Q: How does a small helical protein grip a surface that offers so little charge? The site on this major intrinsic protein, from a viral metagenome, is mostly helical and greasy, with many small glycines and alanines and a few polar groups.

Target sequence: MDGQITLPMKLGVEFVGTIFFLSVIVSTGNWAAIGGALALCAFLGGGISGGHFNPAVTFMFYMKDTIPLTDAGLYVVAQLAGAAVALAAYQNLVVKRIANSR

Starting minibinder: MSEEKELTKKEFELLKKNFKKMFKLAVEFIIFAIKNGDDNAPALKMVSKIVNKASAIAFEFKGEDALSEEYLEKQDKVLDEFIEDLKEAR

This is the structural model for those sequences.
Amino acid sequence: MDGQITLPMKLGVEFVGTIFFLSVIVSTGNWAAIGGALALCAFLGGGISGGHFNPAVTFMFYMKDTIPLTDAGLYVVAQLAGAAVALAAYQNLVVKRIANSR
Amino acid sequence: MSEEKELTKKEFELLKKNFKKMFKLAVEFIIFAIKNGDDNAPALKMVSKIVNKASAIAFEFKGEDALSEEYLEKQDKVLDEFIEDLKEAR
């Protein structure tokens, strides 16, 4: 029985991709890095999940009838969870760098 | 929208492998970006290099076999290159 792209896989891509994308935003504020991060997320995960990586994109595709309401809701949860992780990771890294620079 | 692609066992294993490397790539890129964050030039150069390599693969397949075994193996190799490039630059 061969594998299929399942909803959990799509949610995993949205979660990880959002972590990466938002981590680049919060840590660099660099327009080129931010644009590149989104491009990489789309390159790596777009074929799996559709490459939304934020609630606004998911809401648009729901209105476009590309994704059912239940999947869209779970996408948004994965993306917001990814945002929380990205911020927590950033704060942990900043604390470690300050501590080590002493 | 309505149909999901069925993957062979090999394609599915490659997809999982690439997904795990996506997380590792994210970590390595964040570390690189923080170490080089005062100067936009290193970040732009690294992003340009990575996107250039990714685009070459996308061009070769023209979006037709985005989840084929051949495409996924090239993604896997390019992910290793990205991760190594980021490690060397930090």
């Amino acid at each position: 029985m061969d594998g299929q792209i399942t909803l959990p896989m799509k949610l995993g891509v949205e979660f990880v991709g959002t972590i990466f994308f938002l981590s680049v935003i919060v840590s660099t504020g660099n327009w080129a890095a931010i644009g590149g991060a989104l491009a990489l997320c789309a390159f790596l995960g777009g074929g799996i999940s559709g490459g939304h990586f934020n609630p606004a994109v998911t809401f648009m595709f729901y209105m476009k009838d590309t994704i059912p309401l239940t999947d869209a809701g779970l996408y948004v949860v994965a993306q917001l969870a990814g945002a929380a992780v990205a911020l927590a990771a950033y704060q942990n890294l900043v604390v470690k760098r300050i501590a080590n620079s002493r | 929208m309505s149909e999901e692609k069925e993957l062979t066992k090999k394609e599915f294993e490659l997809l999982k492998k690439n997904f795990k490397k996506m997380f590792k790539l994210a970590v390595e890129f964040i570390i690189f970006a923080i170490k080089n964050g005062d100067d936009n030039a290193p970040a732009l150069k690294m992003v340009s290099k990575i996107v250039n390599k990714a685009s070459a693969i996308a061009f070769e397949f023209k979006g037709e076999d985005a989840l084929s075994e051949e495409y996924l193996e090239k993604q896997d190799k390019v992910l290793d290159e990205f991760i190594e490039d980021l490690k060397e630059a930090r």

A: Nonpolar surfaces generally call for a close fit, and buried polar groups need partners. All structures and binding effects here are computed, not measured. Mutations are always in the binder, and each trial is compared with the best design so far.

Q: The first trial is Phe19Ile + Phe29Tyr, in helix 1. Phe19 lies against the target's Gly12, Val13 and Val16, and Phe29 against its Phe20, Val24 and Ala33. Would the binder hold on more firmly?

A: Yes, far more firmly by prediction, and both are kept. The pose shifts: Ile19 meets the target's Met9, Val13 and Ile48, while Tyr29 rests on its Phe20, Ser23 and Val24 and hydrogen-bonds to Ser27. Better fit and the new bond may both contribute.

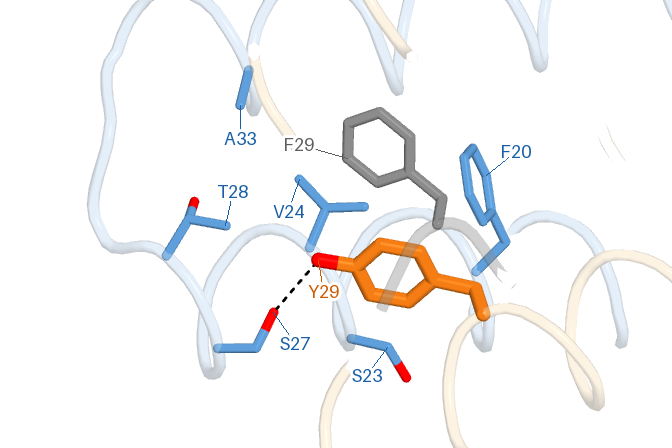
Phe29Tyr near the target's Phe20, Val24 and Ser27, with the old side chain gray, the new one orange and target residues blue. Throughout, dashed lines are the polar contacts of just the one model drawn; only those that persist from model to model count as bonds in the text.

Q: What is expected of Glu6Asp + Tyr29Phe? Glu6, in the opening loop, sits near the target's like-charged Asp2, and Tyr29 bonds to its Ser27.

A: Much diminished binding is predicted. Asp6 only grazes the target. Phe29 keeps the target's Phe20 and Val24 but has no hydroxyl for Ser27, a plausible cause, though two residues change.

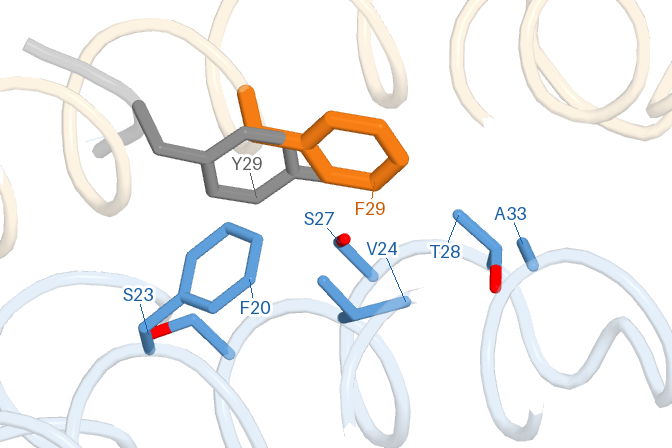
Tyr29Phe beside the target's Phe20, Ser23, Val24 and Ser27.

Q: Does Tyr29Phe + Ile34Val hold more tightly? This again alters the partner of the target's Ser27, along with a helix 1 residue touching its Leu93.

A: Seemingly not; the modelled grip loosens sharply. Val34 gains neighbours, including a backbone hydrogen bond to the target's Arg97, but the Ser27 bond disappears. Two large losses sharing Tyr29Phe point to the hydroxyl.

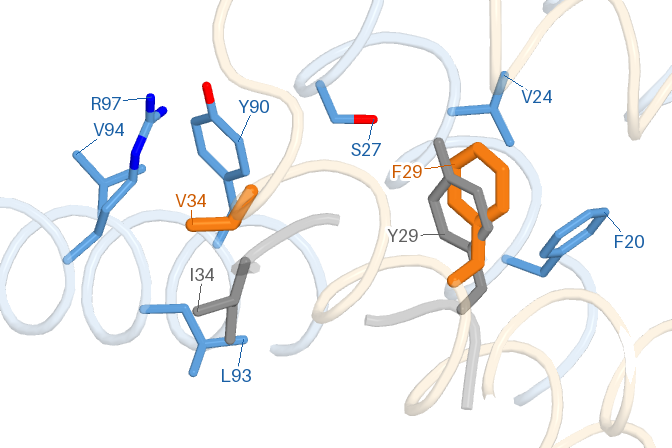
Tyr29Phe and Ile34Val with the target's Phe20, Ser27, Leu93 and Arg97.

Q: Does Phe12Leu + Leu44Ala favour binding? Phe12, in helix 1, touches the target's Gly3 and Met9; the binder's Leu44, in helix 2, covers the target's Ala32 and Ala33.

A: It is predicted to make little difference, so neither is kept. Leu12 still reaches the target's Met9, while Ala44 hardly makes contact. Neither position appears to need its full bulk.

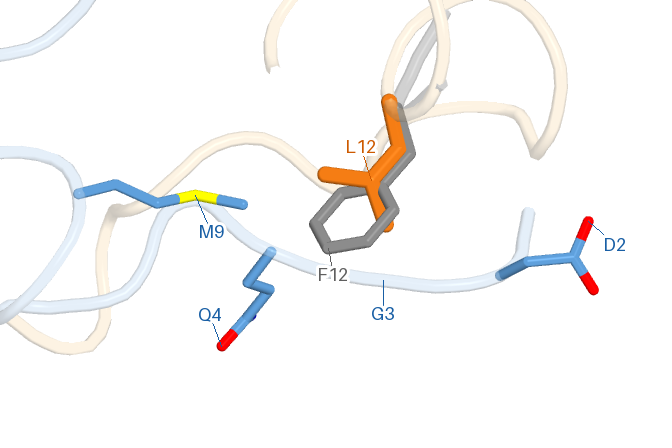
Phe12Leu beside the target's Gly3 and Met9.

Q: In helix 3, Tyr71 leans on the target's Phe43, and Phe82 on its Phe20 and Leu40. Would Tyr71Arg + Phe82Leu give a firmer hold?

A: No, a far weaker one in the model. Arg71 stays against the target's Phe43, but Leu82 has no lasting contact. Leucine may be too short to replace the ring, although the new charge could also cost something.

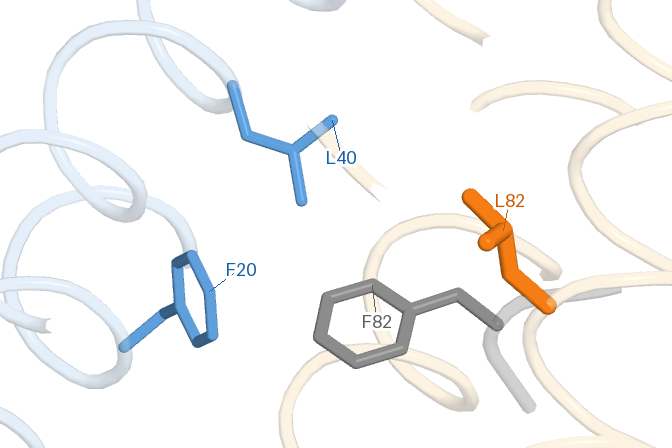
Phe82Leu with the target's Phe20 and Leu40.

Q: What is the outlook for Phe23Gly + Gly37Pro? Phe23, in helix 1, sits on the target's Val16, and the loop residue Gly37 brushes its Ser27 and Arg97.

A: Diminished binding is expected. Gly23 scarcely reaches the target's Val16, and Pro37 finds no steady partner. Glycine removes nonpolar surface and tends to weaken helices, while proline restricts a loop, so either could be responsible.

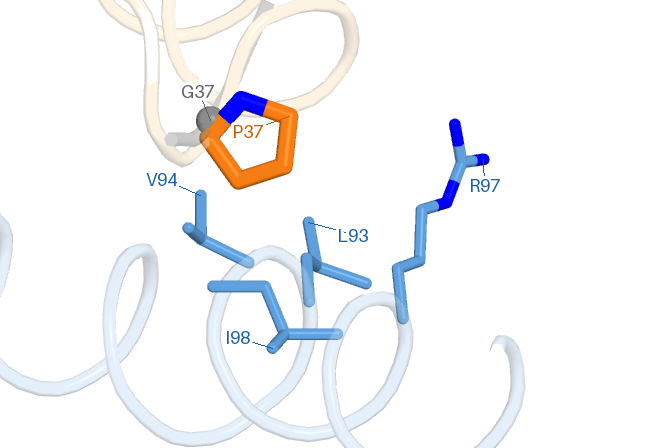
Gly37Pro near the target's Leu93, Val94 and Arg97.

Q: Leu25, in helix 1, touches the target's Phe20, and Leu79, in helix 3, the target's Leu44. Does Leu25Glu + Leu79Ile tighten the grip?

A: Seemingly not; the predicted grip is much looser. Ile79 keeps its partner, but Glu25 has none, and the pose shifts, taking Ile19 off the target's Met9 and Val13. A carboxylate probably suits this greasy patch poorly.

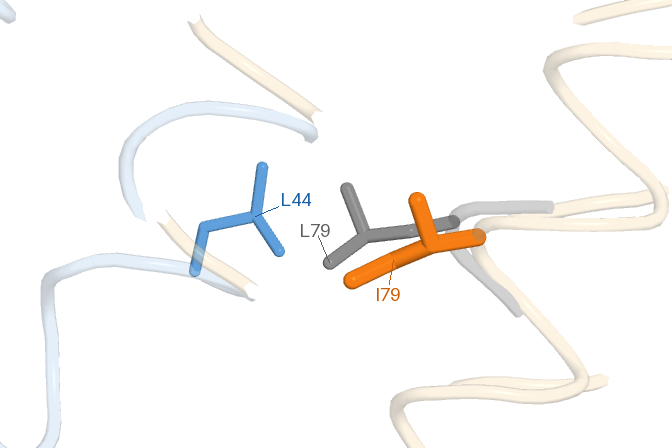
Leu79Ile at the target's Leu44, with the old binder laid onto the new pose.

Q: Does Thr8Asp + Phe12Tyr help or hinder? Thr8, in the opening loop, skims the target's Met1 and Asp2, and Phe12 touches its Gly3 and Met9.

A: Neither, by prediction. Tyr12 keeps the same partners, and Asp8 only skims the target's Asp2. This edge of the interface seems to tolerate extra polarity.

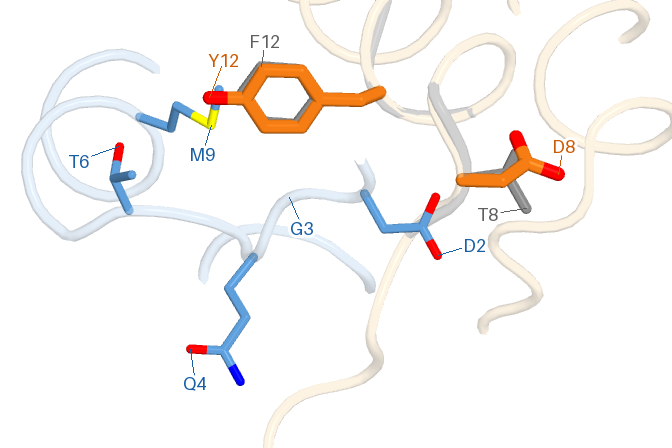
Thr8Asp and Phe12Tyr near the target's Asp2, Gly3 and Met9.

Q: Would Leu44Ala + Glu81Asp make the hold firmer? The binder's Leu44 covers the target's Ala32 and Ala33, while Glu81, in helix 3, has no regular partner.

A: No, the computed hold is about as firm as before. Asp81 stays out of contact, and Ala44 again makes only glancing contact, suggesting that this leucine contributes little.

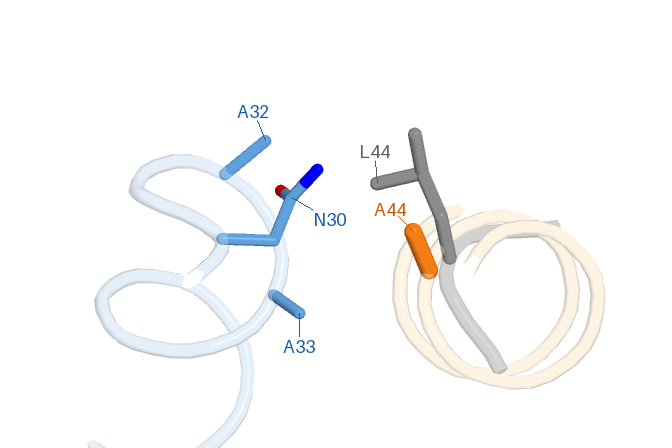
Leu44Ala opposite the target's Asn30, Ala32 and Ala33.

Q: What is expected of Ile34Val + Gly37Ala? Ile34 touches the target's Leu93, and Gly37 brushes its Ser27 and Arg97.

A: Predicted binding is essentially unchanged. Val34 meets the target's Leu93 and Val94 and makes a backbone bond to Arg97; Ala37 remains marginal. Valine looks harmless here, strengthening the case against Tyr29Phe in their earlier pairing.

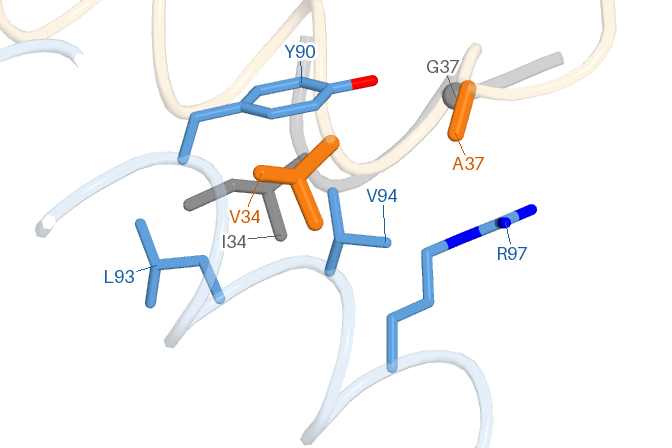
Ile34Val and Gly37Ala beside the target's Leu93, Val94 and Arg97.

Q: Ile57, in helix 2, rests on the target's Phe43, and Phe82 spans its Phe20 and Leu40. Does Ile57Thr + Phe82Met hold more tightly?

A: Seemingly not; the modelled grip slackens greatly. Thr57 still touches the target's Phe43, while Met82 keeps Leu40 but misses Phe20. Losing that ring-to-ring contact may be the cause, though threonine also brings polarity to a greasy spot.

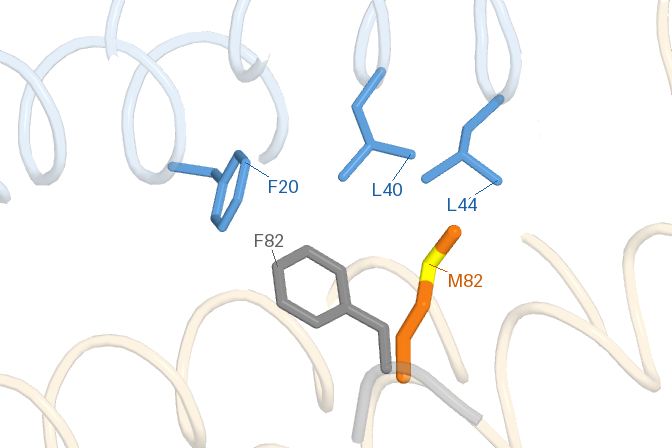
Phe82Met with the target's Phe20, Leu40 and Leu44.

Q: Does Leu7Lys + Asn40Ala favour binding? Leu7, in the opening loop, pairs backbone to backbone with the target's Gly3. Asn40, in helix 2, touches the target's Thr28 and hydrogen-bonds to its backbone.

A: It strongly disfavours predicted binding. The binder adopts a different pose, with Lys7 detached and Ala40 against the target's Trp31. Disturbing the loop's anchor may be responsible, but so broad a rearrangement obscures the cause.

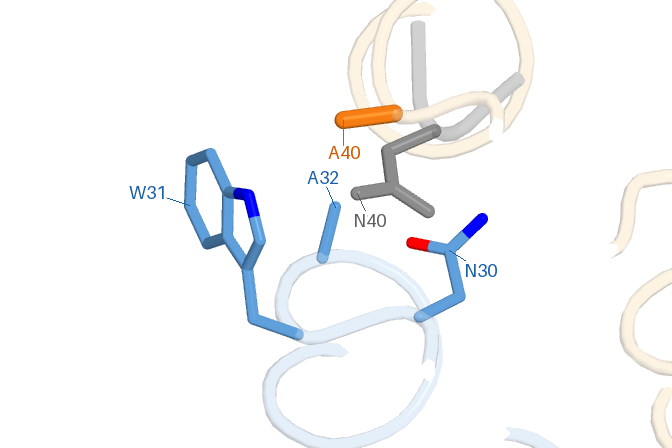
Asn40Ala near the target's Asn30, Trp31 and Ala32, with the old binder laid onto the new pose.

Q: Would Met22Val + Phe82Tyr hold more firmly? Met22, in helix 1, bridges the target's Val16 and Leu44, and Phe82 its Phe20 and Leu40.

A: No, far less firmly in the model. The pose shifts, Val22 loses the target's Val16, and Tyr82 exchanges its Phe20 for Phe43. All three replacements of Phe82 lose that Phe20 contact and fare badly, which is suggestive, though each has a companion mutation.

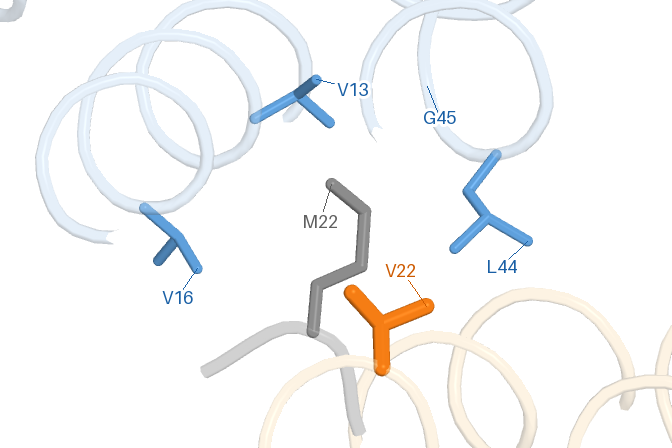
Met22Val among the target's Val13, Val16, Leu44 and Gly45.

Q: What is the outlook for Phe12Leu + Leu25Met? Phe12 touches the target's Gly3 and Met9, and Leu25 its Phe20.

A: Binding is predicted to improve, and both are carried forward. Leu12 meets the target's Asp2 and Met9, while Met25 reaches both Phe20 and Leu44 of the target. Since Phe12Leu appears in an earlier neutral pair, methionine's flexible reach is the likelier explanation, though it is not tested alone.

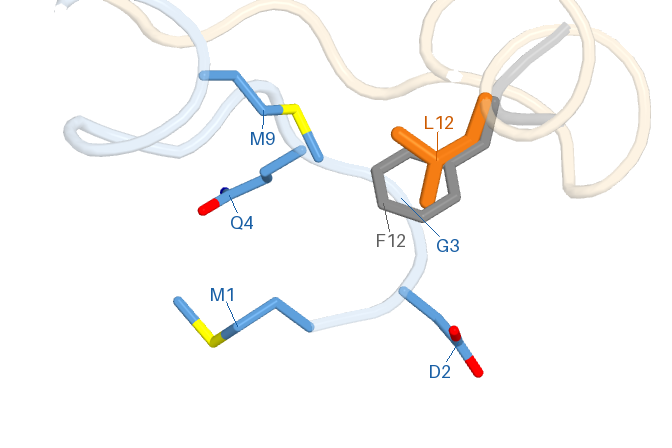
Phe12Leu near the target's Asp2, Gly3 and Met9.

Q: Met22 bridges the target's Val16 and Leu44, and Val51, in helix 2, covers its Gly36 and Ala39. Does Met22Tyr + Val51Ser grip more tightly?

A: Seemingly not; the predicted grip loosens. Tyr22 adds the target's Gly17 and Cys41 to its neighbours, while Ser51 keeps only Gly36. The ring may crowd the interface, or either hydroxyl may be buried without a partner.

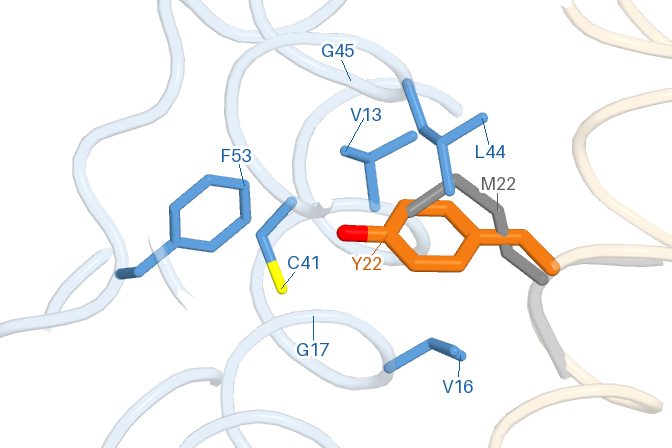
Met22Tyr among the target's Val16, Gly17, Cys41 and Leu44.

Q: Does Asn40Ala + Val51Ala help or hinder? Asn40 bonds to the backbone of the target's Thr28, and Val51 covers its Gly36 and Ala39.

A: Neither, as computed, so they are set aside. Ala40 touches the target's Thr28 without the bond, and Ala51 keeps Gly36. Both lost interactions look dispensable, which casts suspicion on Leu7Lys for the earlier change of pose.

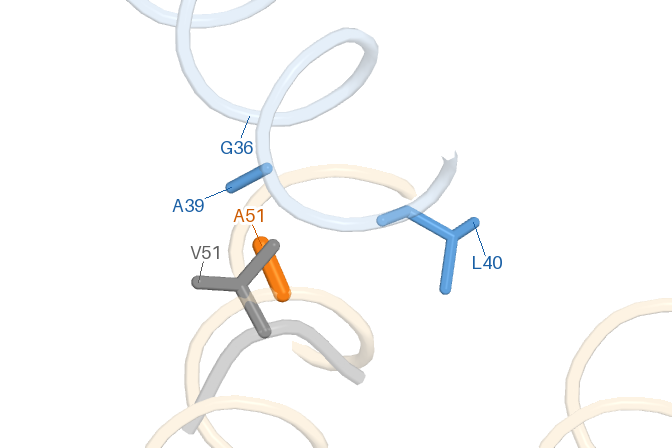
Val51Ala opposite the target's Gly36, Ala39 and Leu40.

Q: Glu4, in the opening loop, forms a salt bridge with the target's Lys10, and Ile34 touches its Leu93. Would Glu4Lys + Ile34Pro give a firmer hold?

A: No, the expected hold is much the same. Lys4 loses the bridge and grazes the target's Ile5, while Pro34 settles on its Thr28. Peripheral salt bridges compete with water, which may explain why this one seems expendable.

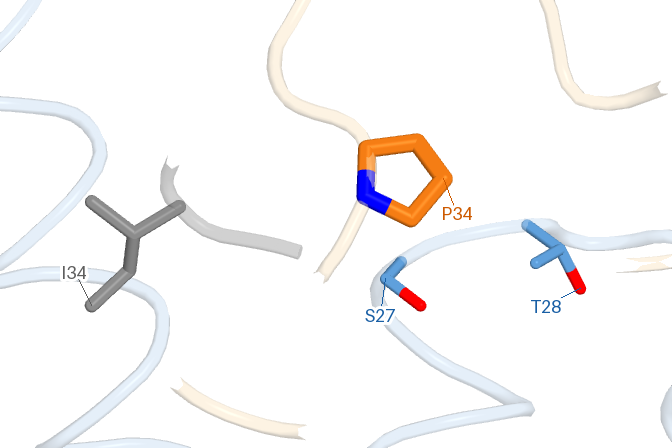
Ile34Pro beside the target's Ser27 and Thr28, with the old binder laid onto the new pose.

Q: What is expected of Asn40Ala + Gln75Lys? Asn40 bonds to the target's Thr28. Gln75, in helix 3, lies against the target's Phe43 and hydrogen-bonds to its backbone.

A: The predicted outcome is improved binding, and both are kept. Ala40 stays on the target's Thr28, and Lys75 preserves both interactions with Phe43, which the binder's Ala58 now touches too. Lysine may be a better donor to that backbone, but the contacts do not clearly explain the gain or divide the credit.

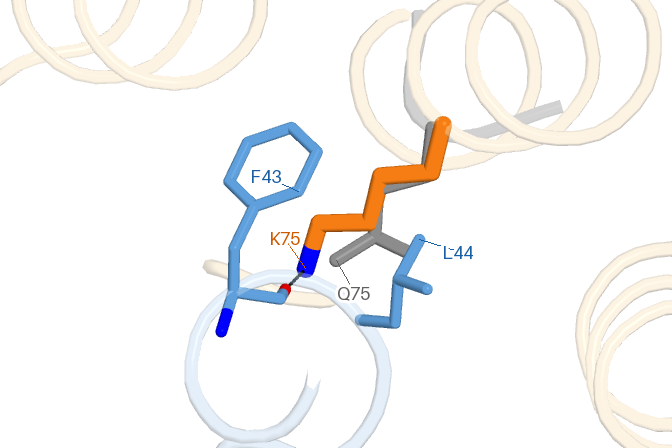
Gln75Lys beside the target's Phe43 and Leu44.

Q: Which design is best overall?

A: The one carrying Phe12Leu + Phe19Ile + Leu25Met + Phe29Tyr + Asn40Ala + Gln75Lys. Its modelled interface is confident, and it is predicted to bind far better than the start.

Final sequence: MSEEKELTKKELELLKKNIKKMFKMAVEYIIFAIKNGDDAAPALKMVSKIVNKASAIAFEFKGEDALSEEYLEKKDKVLDEFIEDLKEAR

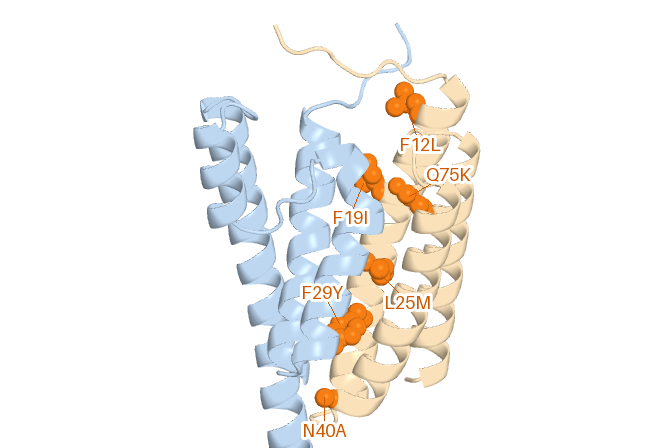
The whole final complex, with the target pale blue, the binder pale orange and side chains that differ from the start as orange spheres.

Q: What does this target want from a binder?

A: The predictions favour broad nonpolar cover with a few well-placed hydrogen bonds. The target's Phe20 is central, surrounded by the binder's Met25, Tyr29 and Phe82. Position 29 has the clearest preference, a tyrosine whose hydroxyl reaches the target's Ser27; position 82 appears to need phenylalanine, and position 25 a flexible nonpolar chain.

The favoured design also sets Ile19, Met22 and Phe23 against the target's helix from Met9 to Val16. It encloses the target's Phe43 with Ile57, Tyr71 and the backbone-bonding Lys75, and pairs Leu7 with the backbone of the target's Gly3. Binder positions 4, 8, 12, 34, 44 and 81 look tolerant of the changes tried.

The predictions argue against losing the hydroxyl at 29 or replacing Phe82. More tentatively, since the mutations come in pairs, they discourage charge at 7 or 25, glycine at 23, and exchanging Met22 for a short branched residue or a bulky ring.